# Nanobody substitutions against a DUF5666 domain-containing protein

The target is a DUF5666 domain-containing protein from an Acidobacteriota bacterium.

Target sequence: MTRLKQLAFTGVLAATLALTSTSPAWSHHSHAMFDHDKEVTITGTVSQYIFRNPHVFLYMDVKNDAGETITYTVEFSNLTNMLKMGFAATTFKAGDKVTVTMHPLNDGRPGGNYIVATTEDGKQLGRL

Starting nanobody, numbered sequentially along the chain, as is the target: EVQLVESGGGLVQAGGSLRLSCVASGITIENEYMAWYRQPPGNERDWVATINGGSTDYADSVKGRFTVSRDNAKNTLYLQMNSLEPEDTATYYCWDVFENIWGQGTLVTVSS

Predicted structure:
């Protein structure tokens, strides 16, 4: 699902706003999907925790204001880095409460690249 | 609705080649974060290859033999598999990371 943020007050000027949608700070090819200038914190319930190379992934269910459950996809690091930061295959399981701070996706889909995760008992892991 | 459909699997002799296809619908795969995984009989799914934008990466066991690519006009992800070995026998799956959608898989059998 690809979304572009478009706010149009006048239809005649929409073409000029399309030219401003480029990302001038595009410097990291493999991480171009994430907005490295933003941090978003979400709290929800783990639905899946994939602890494998090349990247660990956490899927978590977050309720929005309408009461809908939205599943976020959070990309973490490789196993070596994750273990150094105190994560293990057993750190999360489905049903656990978790809070994650991440760089969100540019296209507005629910997900991002991790910064910090906080376990249900308050332990912080990640890029401290 | 996002769907991924794999095809191109089959029986091949060791040393042979196959190209797997993963046709996507409901999403444009250009610049998507996608991967190939495989599940050998009786084992867990193992990572094979990843493509994200223009970047690719491979499991050590397939480097130099397998190539992931995509054809944006056909909205199709490919896995070119060369120099196949019996250990490559598995069901191969494509995966869209941020949609968290898997295909149903295509079976590759490599005989000696």
């Amino acid at each position: 699902m690809t979304r572009l943020k478009q706010l149009a007050f006048t239809g005649v000027l929409a073409a000029t706003l399309a030219l401003t949608s480029t990302s001038p700070a595009w410097s990291h090819h493999s991480h171009a999907m994430f907005d490295h200038d933003k941090e978003v914190t979400i709290t929800g319930t783990v639905s899946q925790y994939i602890f494998r190379n090349p990247h660990v992934f956490l899927y978590m269910d977050v309720k929005n204001d309408a009461g809908e459950t939205i599943t976020y996809t959070v990309e973490f690091s490789n196993l070596t880095n994750m273990l150094k930061m105190g994560f293990a295959a057993t750190t999360f399981k489905a049903g656990d409460k978790v809070t994650v701070t991440m760089h969100p996706l540019n296209d507005g889909r629910p997900g991002g690249n991790y910064i910090v995760a906080t376990t249900e008992d308050g332990k912080q892991l990640g890029r401290l | 609705e996002v769907q991924l459909v794999e095809s191109g699997g089959g029986l091949v002799q060791a040393g042979g080649s196959l190209r797997l296809s993963c046709v996507a619908s409901g999403i444009t795969i250009e610049n998507e974060y996608m991967a190939w995984y495989r599940q050998p009989p009786g084992n867990e799914r193992d990572w094979v290859a990843t493509i994200n934008g223009g970047s690719t990466d491979y499991a050590d066991s397939v480097k130099g033999r397998f190539t992931v690519s995509r054809d944006n006009a056909k909205n199709t992800l490919y896995l070119q598999m060369n120099s196949l070995e019996p250990e490559d026998t598995a069901t191969y799956y494509c995966w869209d990371v941020f949609e968290n959608i898997w295909g149903q898989g295509t079976l590759v059998t490599v005989s000696s």

All structures and binding effects here are computed predictions, not measurements.

## Candidate 1: p.Thr50Val/p.Glu99Arg

Predicted affinity falls sharply, and the starting design remains the running best. Binder Thr50 grazes target Pro54, while Glu99 in CDR3 forms a salt bridge with target Arg109. The variant has no reliable pose. Placing one arginine near another may cause repulsion, though Val50 could also contribute.

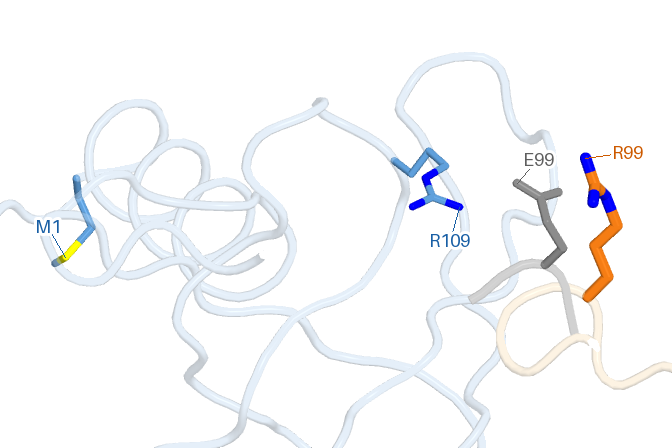
Close-up of p.Glu99Arg with target Arg109, showing the old side chain in gray, the new in orange and target residues in blue. In every panel, a dashed line is a polar contact in that particular model; the description keeps to bonds found in a majority of the models.

## Candidate 2: p.Thr50Ser/p.Gly54Ser/p.Val97Ile

This set is predicted to be neutral and is not kept. Binder Ser50 still grazes target Pro54, and binder Ser54 gains a hydrogen bond to target His29. Ile97, a slightly larger branched side chain, preserves valine's packing against target Phe57 and backbone hydrogen bond to Tyr59. The binder's Glu99 salt bridge disappears, so it may be dispensable or offset by the new bond.

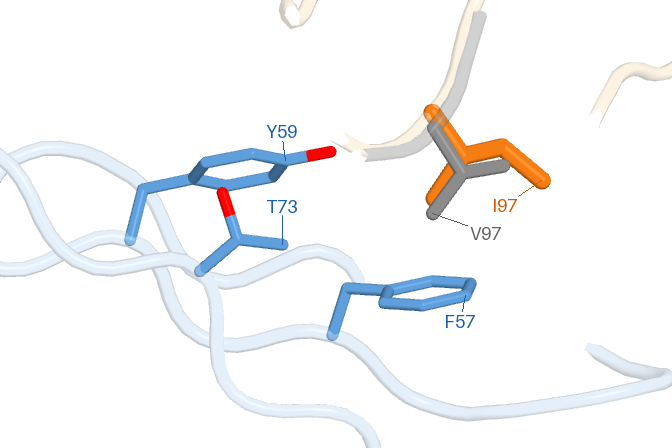
Binder p.Val97Ile with target Phe57, Tyr59 and Thr73.

## Candidate 3: p.Trp95Asn/p.Phe98Leu

This is a poorer predicted binder, so it is dropped. In the running best, binder Trp95 lies against target Ile50 and Phe57, and binder Phe98 against target Met33, Phe34, Thr73 and Leu105. Removing both aromatics probably leaves these largely nonpolar surfaces less well covered, but the variant's placement is too uncertain to confirm it.

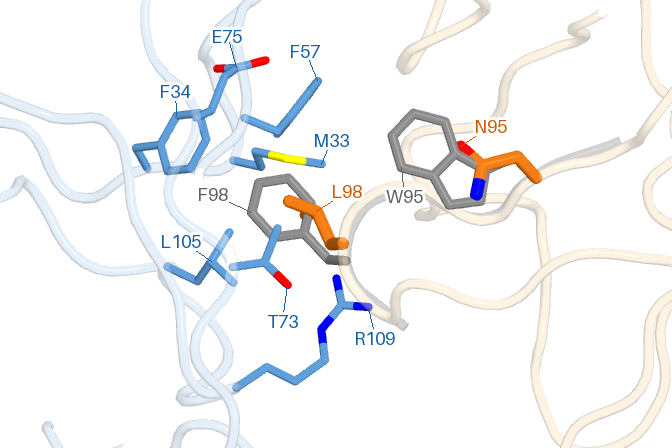
Binder p.Trp95Asn/p.Phe98Leu with target Met33, Phe34, Phe57 and Leu105.

## Candidate 4: p.Asn52Val/p.Glu99Pro

The modelled interface improves, and this candidate becomes the running best. In CDR2, Val52 trades asparagine's hydrogen bond to the target Ser30 backbone for nonpolar contact with target Met33. Binder Pro99 gives up the salt bridge and only brushes target Arg109, so that bridge is not essential. The gain may come from the new packing, from proline stiffening CDR3, or both.

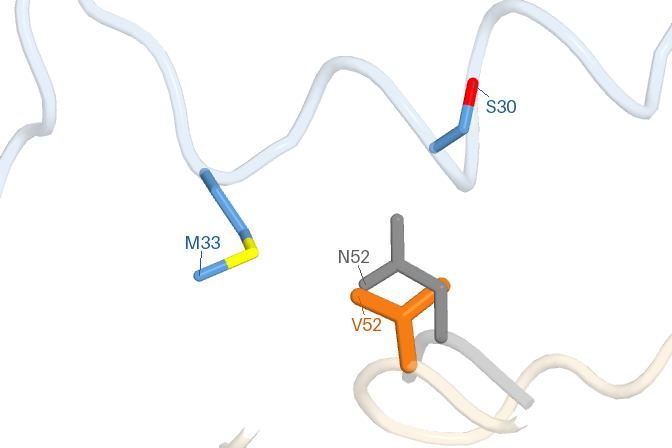
Binder p.Asn52Val with target Ser30 and Met33.

## Candidate 5: p.Glu32Lys/p.Phe98Ala

The pair is predicted to be strongly deleterious and is discarded. Lysine reverses the charge of CDR1's Glu32, a salt-bridge partner of target Arg109. Alanine removes the ring that sits among target Met33, Phe34, Thr73 and Leu105. No dependable pose results, and either change could be responsible.

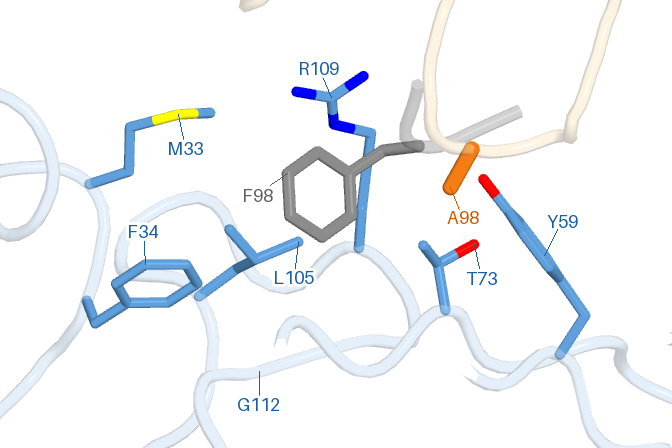
Binder p.Phe98Ala, laid onto the earlier pose, with target Met33, Phe34, Thr73 and Leu105.

## Candidate 6: p.Ser55Leu/p.Phe98Ser

By the model, this candidate is far less likely to bind, and the running best stands. Leucine lacks the hydroxyl of binder Ser55, which hydrogen-bonds to target His29. Serine at binder position 98 is small and polar, probably a poor match for the hydrophobic pocket around target Phe34 and Leu105. The complex cannot be placed confidently.

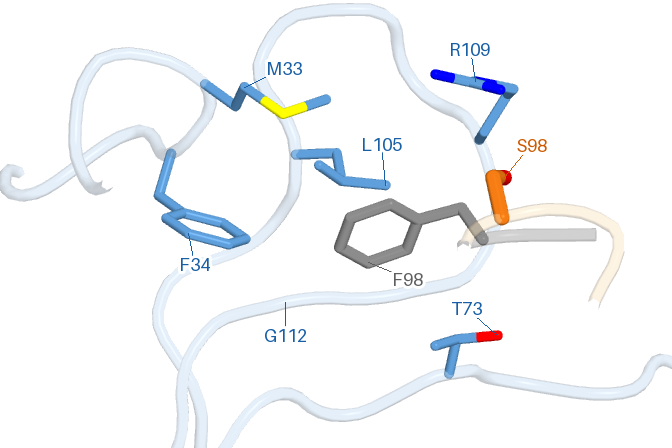
Binder p.Phe98Ser, laid onto the earlier pose, with target Met33, Phe34 and Leu105.

## Candidate 7: p.Ser55Thr/p.Asn100Phe

Predicted affinity falls, so neither substitution is kept. Binder Thr55 retains the bond to target His29 and adds contact with Ala25 and Trp26. Binder Phe100 rests against target Gln48 and Tyr59 but loses asparagine's hydrogen bond to Gln48. The binder's Phe98 backbone also switches its hydrogen bond from target Thr73 to Arg109. These polar changes may outweigh the added packing.

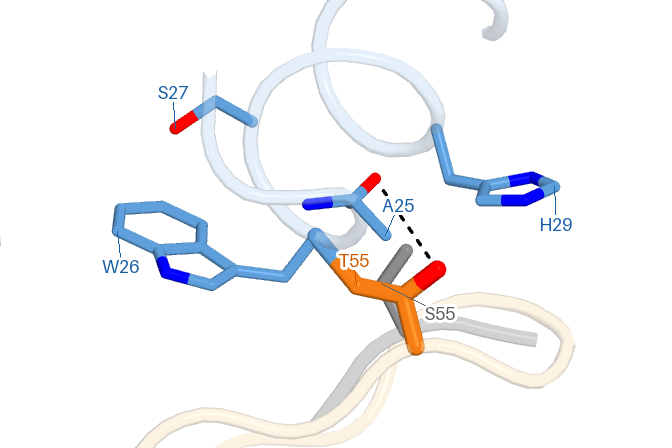
Binder p.Ser55Thr with target Ala25, Trp26 and His29.

## Candidate 8: p.Ser55Tyr/p.Val97Ile/p.Asn100Lys

The modelled interface deteriorates severely, and the set is rejected. With no trustworthy pose, the evidence is indirect. Ile97 is tolerated in candidate 2, which points toward the other substitutions: a bulky tyrosine may crowd target His29, and a long, charged lysine may fit poorly beside target Gln48 and Tyr59.

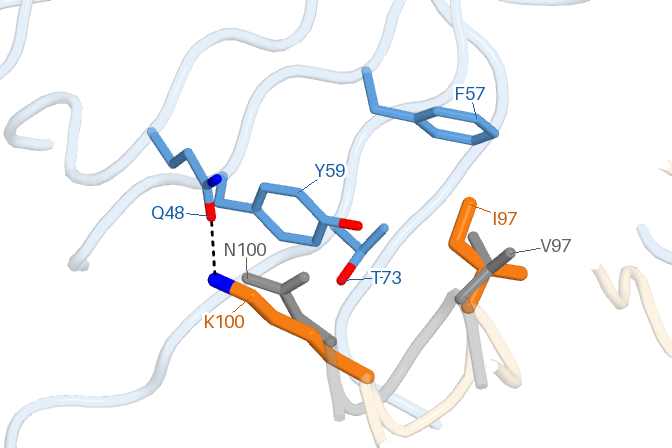
Binder p.Val97Ile/p.Asn100Lys with target Gln48, Phe57 and Tyr59.

## Candidate 9: p.Tyr33Ser/p.Val97Phe

Predicted affinity rises, and both substitutions join the running best. Binder Ser33 loses tyrosine's contact with target Met33, yet still meets Phe57 and hydrogen-bonds to Glu75. Binder Phe97 stays against target Phe57, and its backbone now bonds to Thr73 as well as Tyr59.

The pose shifts. Framework Trp47 moves from target Pro54 to Arg52, while binder Thr50 and Val52 settle onto target Pro54. Val52 leaves target Met33, and binder Trp95 leaves target Phe57. Shrinking one side chain while enlarging another may let the nanobody seat better, though their effects cannot be separated.

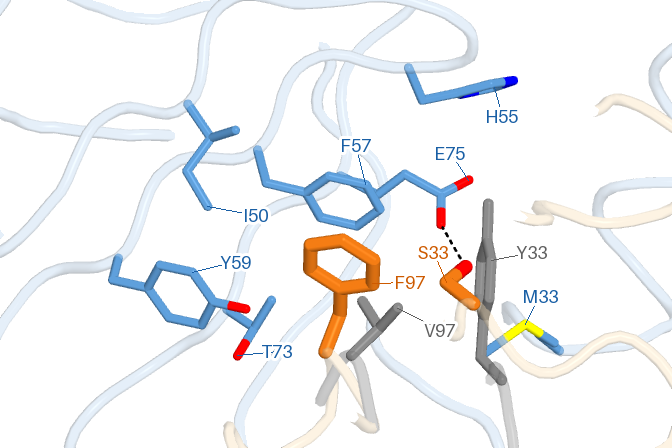
Binder p.Tyr33Ser/p.Val97Phe with target Phe57, Tyr59, Thr73 and Glu75.

## Candidate 10: p.Thr56Gly/p.Phe98Gly

This much poorer predicted binder is set aside. Binder Thr56 only skims target Pro54, whereas binder Phe98 now nestles among target Met33, Phe34, Phe57, Thr73, Glu75, Leu105 and Gly111. Emptying that pocket is the likelier reason no reliable pose emerges, although the glycines may also loosen both loops.

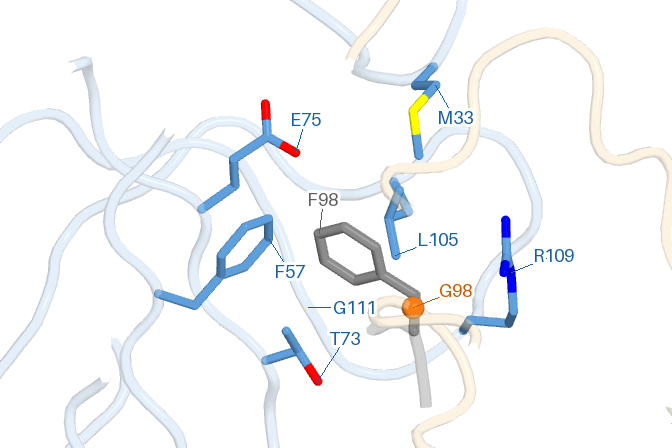
Binder p.Phe98Gly, laid onto the earlier pose, with target Met33, Phe57, Thr73 and Leu105.

## Candidate 11: p.Ile27Leu/p.Phe98Met

Predicted affinity drops steeply, leaving the running best unchanged. Ile27 in CDR1 has only marginal contact with target Arg109. Methionine keeps binder position 98 hydrophobic, but a flexible chain may not fill the pocket as a flat ring does. The pose is uncertain, and an effect of Leu27 on loop shape cannot be excluded.

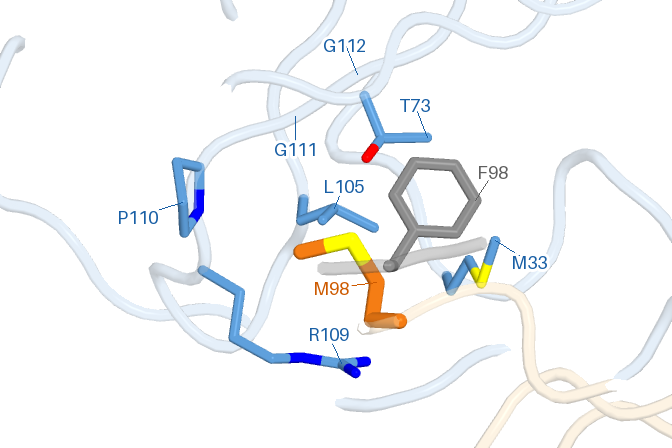
Binder p.Phe98Met with target Met33, Thr73, Leu105 and Gly111.

## Candidate 12: p.Val52Glu/p.Asp57Val/p.Phe97Met

These substitutions are predicted to be strongly deleterious and are not retained. Binder Val52 lies against target Pro54, His55 and Phe57. Glutamate instead touches target His31 and hydrogen-bonds to His55, but brings a probably unfavorable negative charge near target Glu75.

Binder Val57 loses aspartate's contact with target Asn53. Binder Met97 still meets target Phe57 and Tyr59, but the backbone bond to Thr73 passes to binder Phe98, which releases target Arg109. Binder Ser33 and Ser55 also lose packing, so the damage may be spread widely.

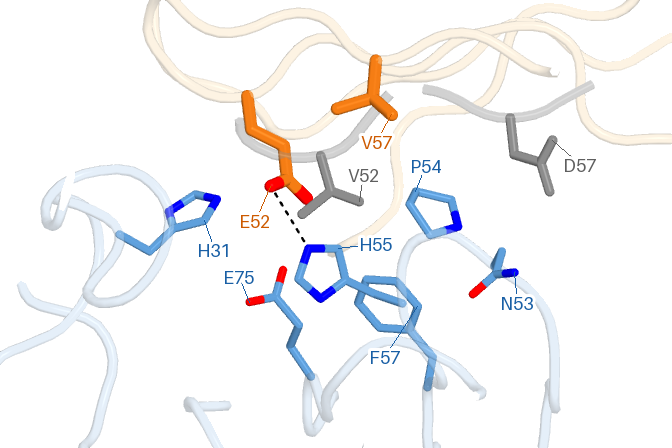
Binder p.Val52Glu/p.Asp57Val with target His31, Asn53, His55 and Glu75.

## Candidate 13: p.Trp95Val/p.Asn100Ile

Predicted affinity is essentially unchanged, and the running best stays. Binder Val95 loses tryptophan's contact with target Tyr59, while binder Ile100 leans on that ring, which asparagine only brushes. Binder Tyr37 gains a hydrogen bond to target Arg52. Gains and losses may cancel.

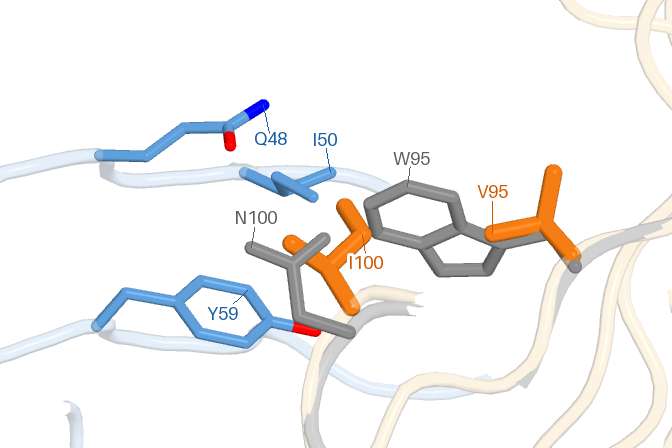
Binder p.Trp95Val/p.Asn100Ile with target Gln48, Ile50 and Tyr59.

## Candidate 14: p.Phe98Arg/p.Asn100Leu

The model finds this candidate far less likely to bind, so it is dropped. Binder Asn100 has little contact to lose at target Tyr59. Arginine at binder position 98 would bring a charge into a mostly nonpolar pocket near target Arg109. That seems the likelier problem, though there is no credible pose to inspect.

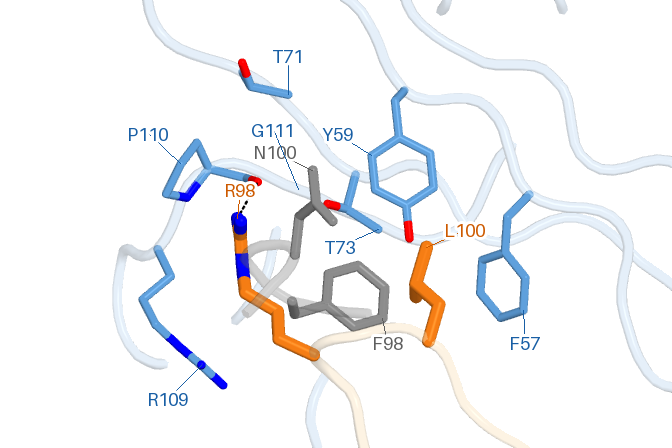
Binder p.Phe98Arg/p.Asn100Leu with target Phe57, Tyr59, Thr73 and Arg109.

## Candidate 15: p.Thr56Tyr/p.Pro99Trp/p.Asn100Ile

The modelled interface improves greatly, and all three substitutions enter the running best. Binder Tyr56, like threonine, only skims target Pro54. Binder Trp99 lies against target Arg109, where a broad indole ring could offer a cation–π interaction that proline cannot. Binder Ile100 covers target Tyr59 and Thr71, while the binder's Phe98 backbone loses its bond to Arg109.

The added CDR3 packing plausibly explains the gain. No substitution is isolated, however, and Ile100 also appears in neutral candidate 13.

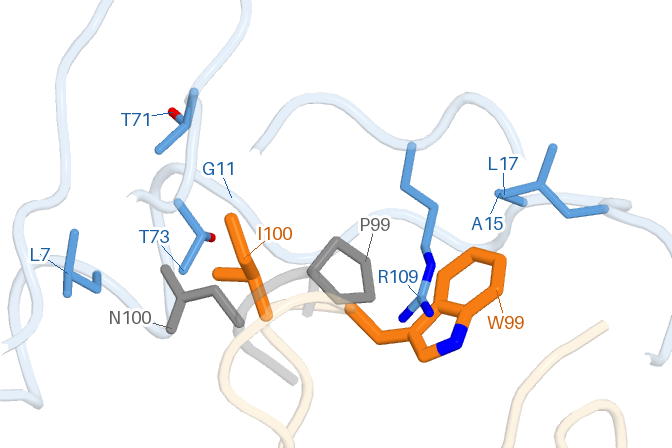
Binder p.Pro99Trp/p.Asn100Ile, with the old binder laid onto the new pose, and target Thr71, Thr73 and Arg109.

## Candidate 16: p.Gly26Asn/p.Ile100Val

The pair is predicted to be neutral and is not carried forward. Position 26 in CDR1 makes no consistent target contact as either residue. The shorter binder Val100 only grazes target Tyr59 and Thr73, suggesting that isoleucine's fuller packing is not critical.

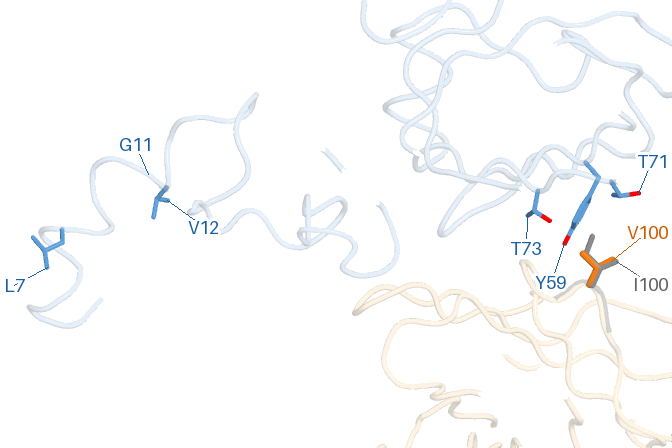
Binder p.Ile100Val with target Tyr59, Thr71 and Thr73.

## Candidate 17: p.Asp96Gly/p.Phe98Ser/p.Ile100Leu

This is a far poorer predicted binder, and the running best holds. Binder Asp96 has slight contact with target Arg109, and leucine reshapes the side chain facing target Tyr59 and Thr71. Serine again removes the binder's Phe98 ring from its pocket. That is the likeliest cause, though glycine may also slacken CDR3, and the pose is unresolved.

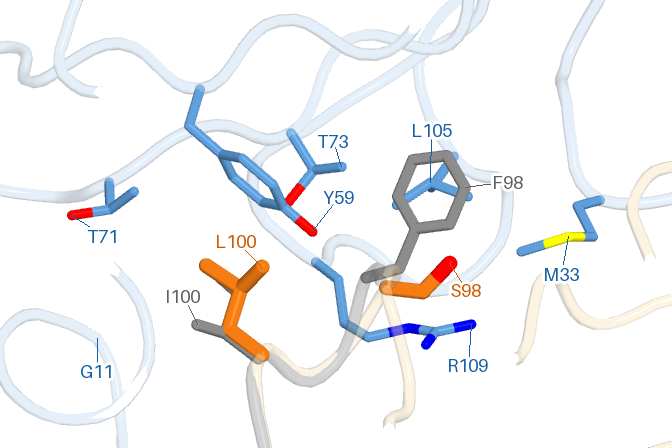
Binder p.Phe98Ser/p.Ile100Leu, laid onto the earlier pose, with target Met33, Tyr59, Thr71 and Leu105.

## The final design and what the predictions favor

Candidate 15 is the overall best, a far better predicted binder than the start, with a confidently modelled interface. It carries p.Tyr33Ser/p.Asn52Val/p.Thr56Tyr/p.Val97Phe/p.Glu99Trp/p.Asn100Ile.

Final sequence: EVQLVESGGGLVQAGGSLRLSCVASGITIENESMAWYRQPPGNERDWVATIVGGSYDYADSVKGRFTVSRDNAKNTLYLQMNSLEPEDTATYYCWDFFWIIWGQGTLVTVSS

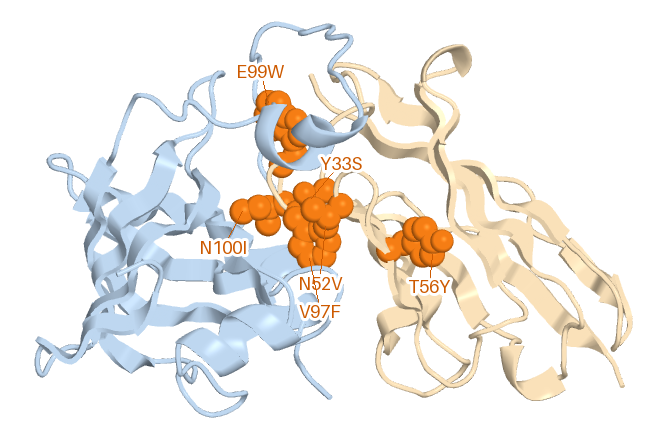
The final complex, with the target pale blue, the binder pale orange and side chains that differ from the start as orange spheres.

The predictions favor an aromatic, hydrophobic CDR3 centred on Phe98, whose ring fills the target pocket around Met33, Phe34, Phe57 and Leu105. Beside it, binder Phe97 meets target Phe57 and Tyr59 and makes backbone hydrogen bonds to Tyr59 and Thr73. Binder Trp99 covers target Arg109, and either isoleucine or valine suits position 100 near target Tyr59.

In CDR1, the favored design keeps acidic Glu32 paired with target Arg109 and small, polar Ser33 bonded to target Glu75. In CDR2, compact, nonpolar Val52 fits against target Pro54, His55 and Phe57, with binder Trp47, Thr50 and Asp57 lining the same target loop.

The predictions argue most consistently against replacing binder Phe98: every candidate that does so fares worse, although each carries another substitution too. With the same caveat, they disfavor positive charge at binder positions 32 and 99 near target Arg109, negative charge at binder position 52 near target Glu75, and side chains larger than serine at binder position 55.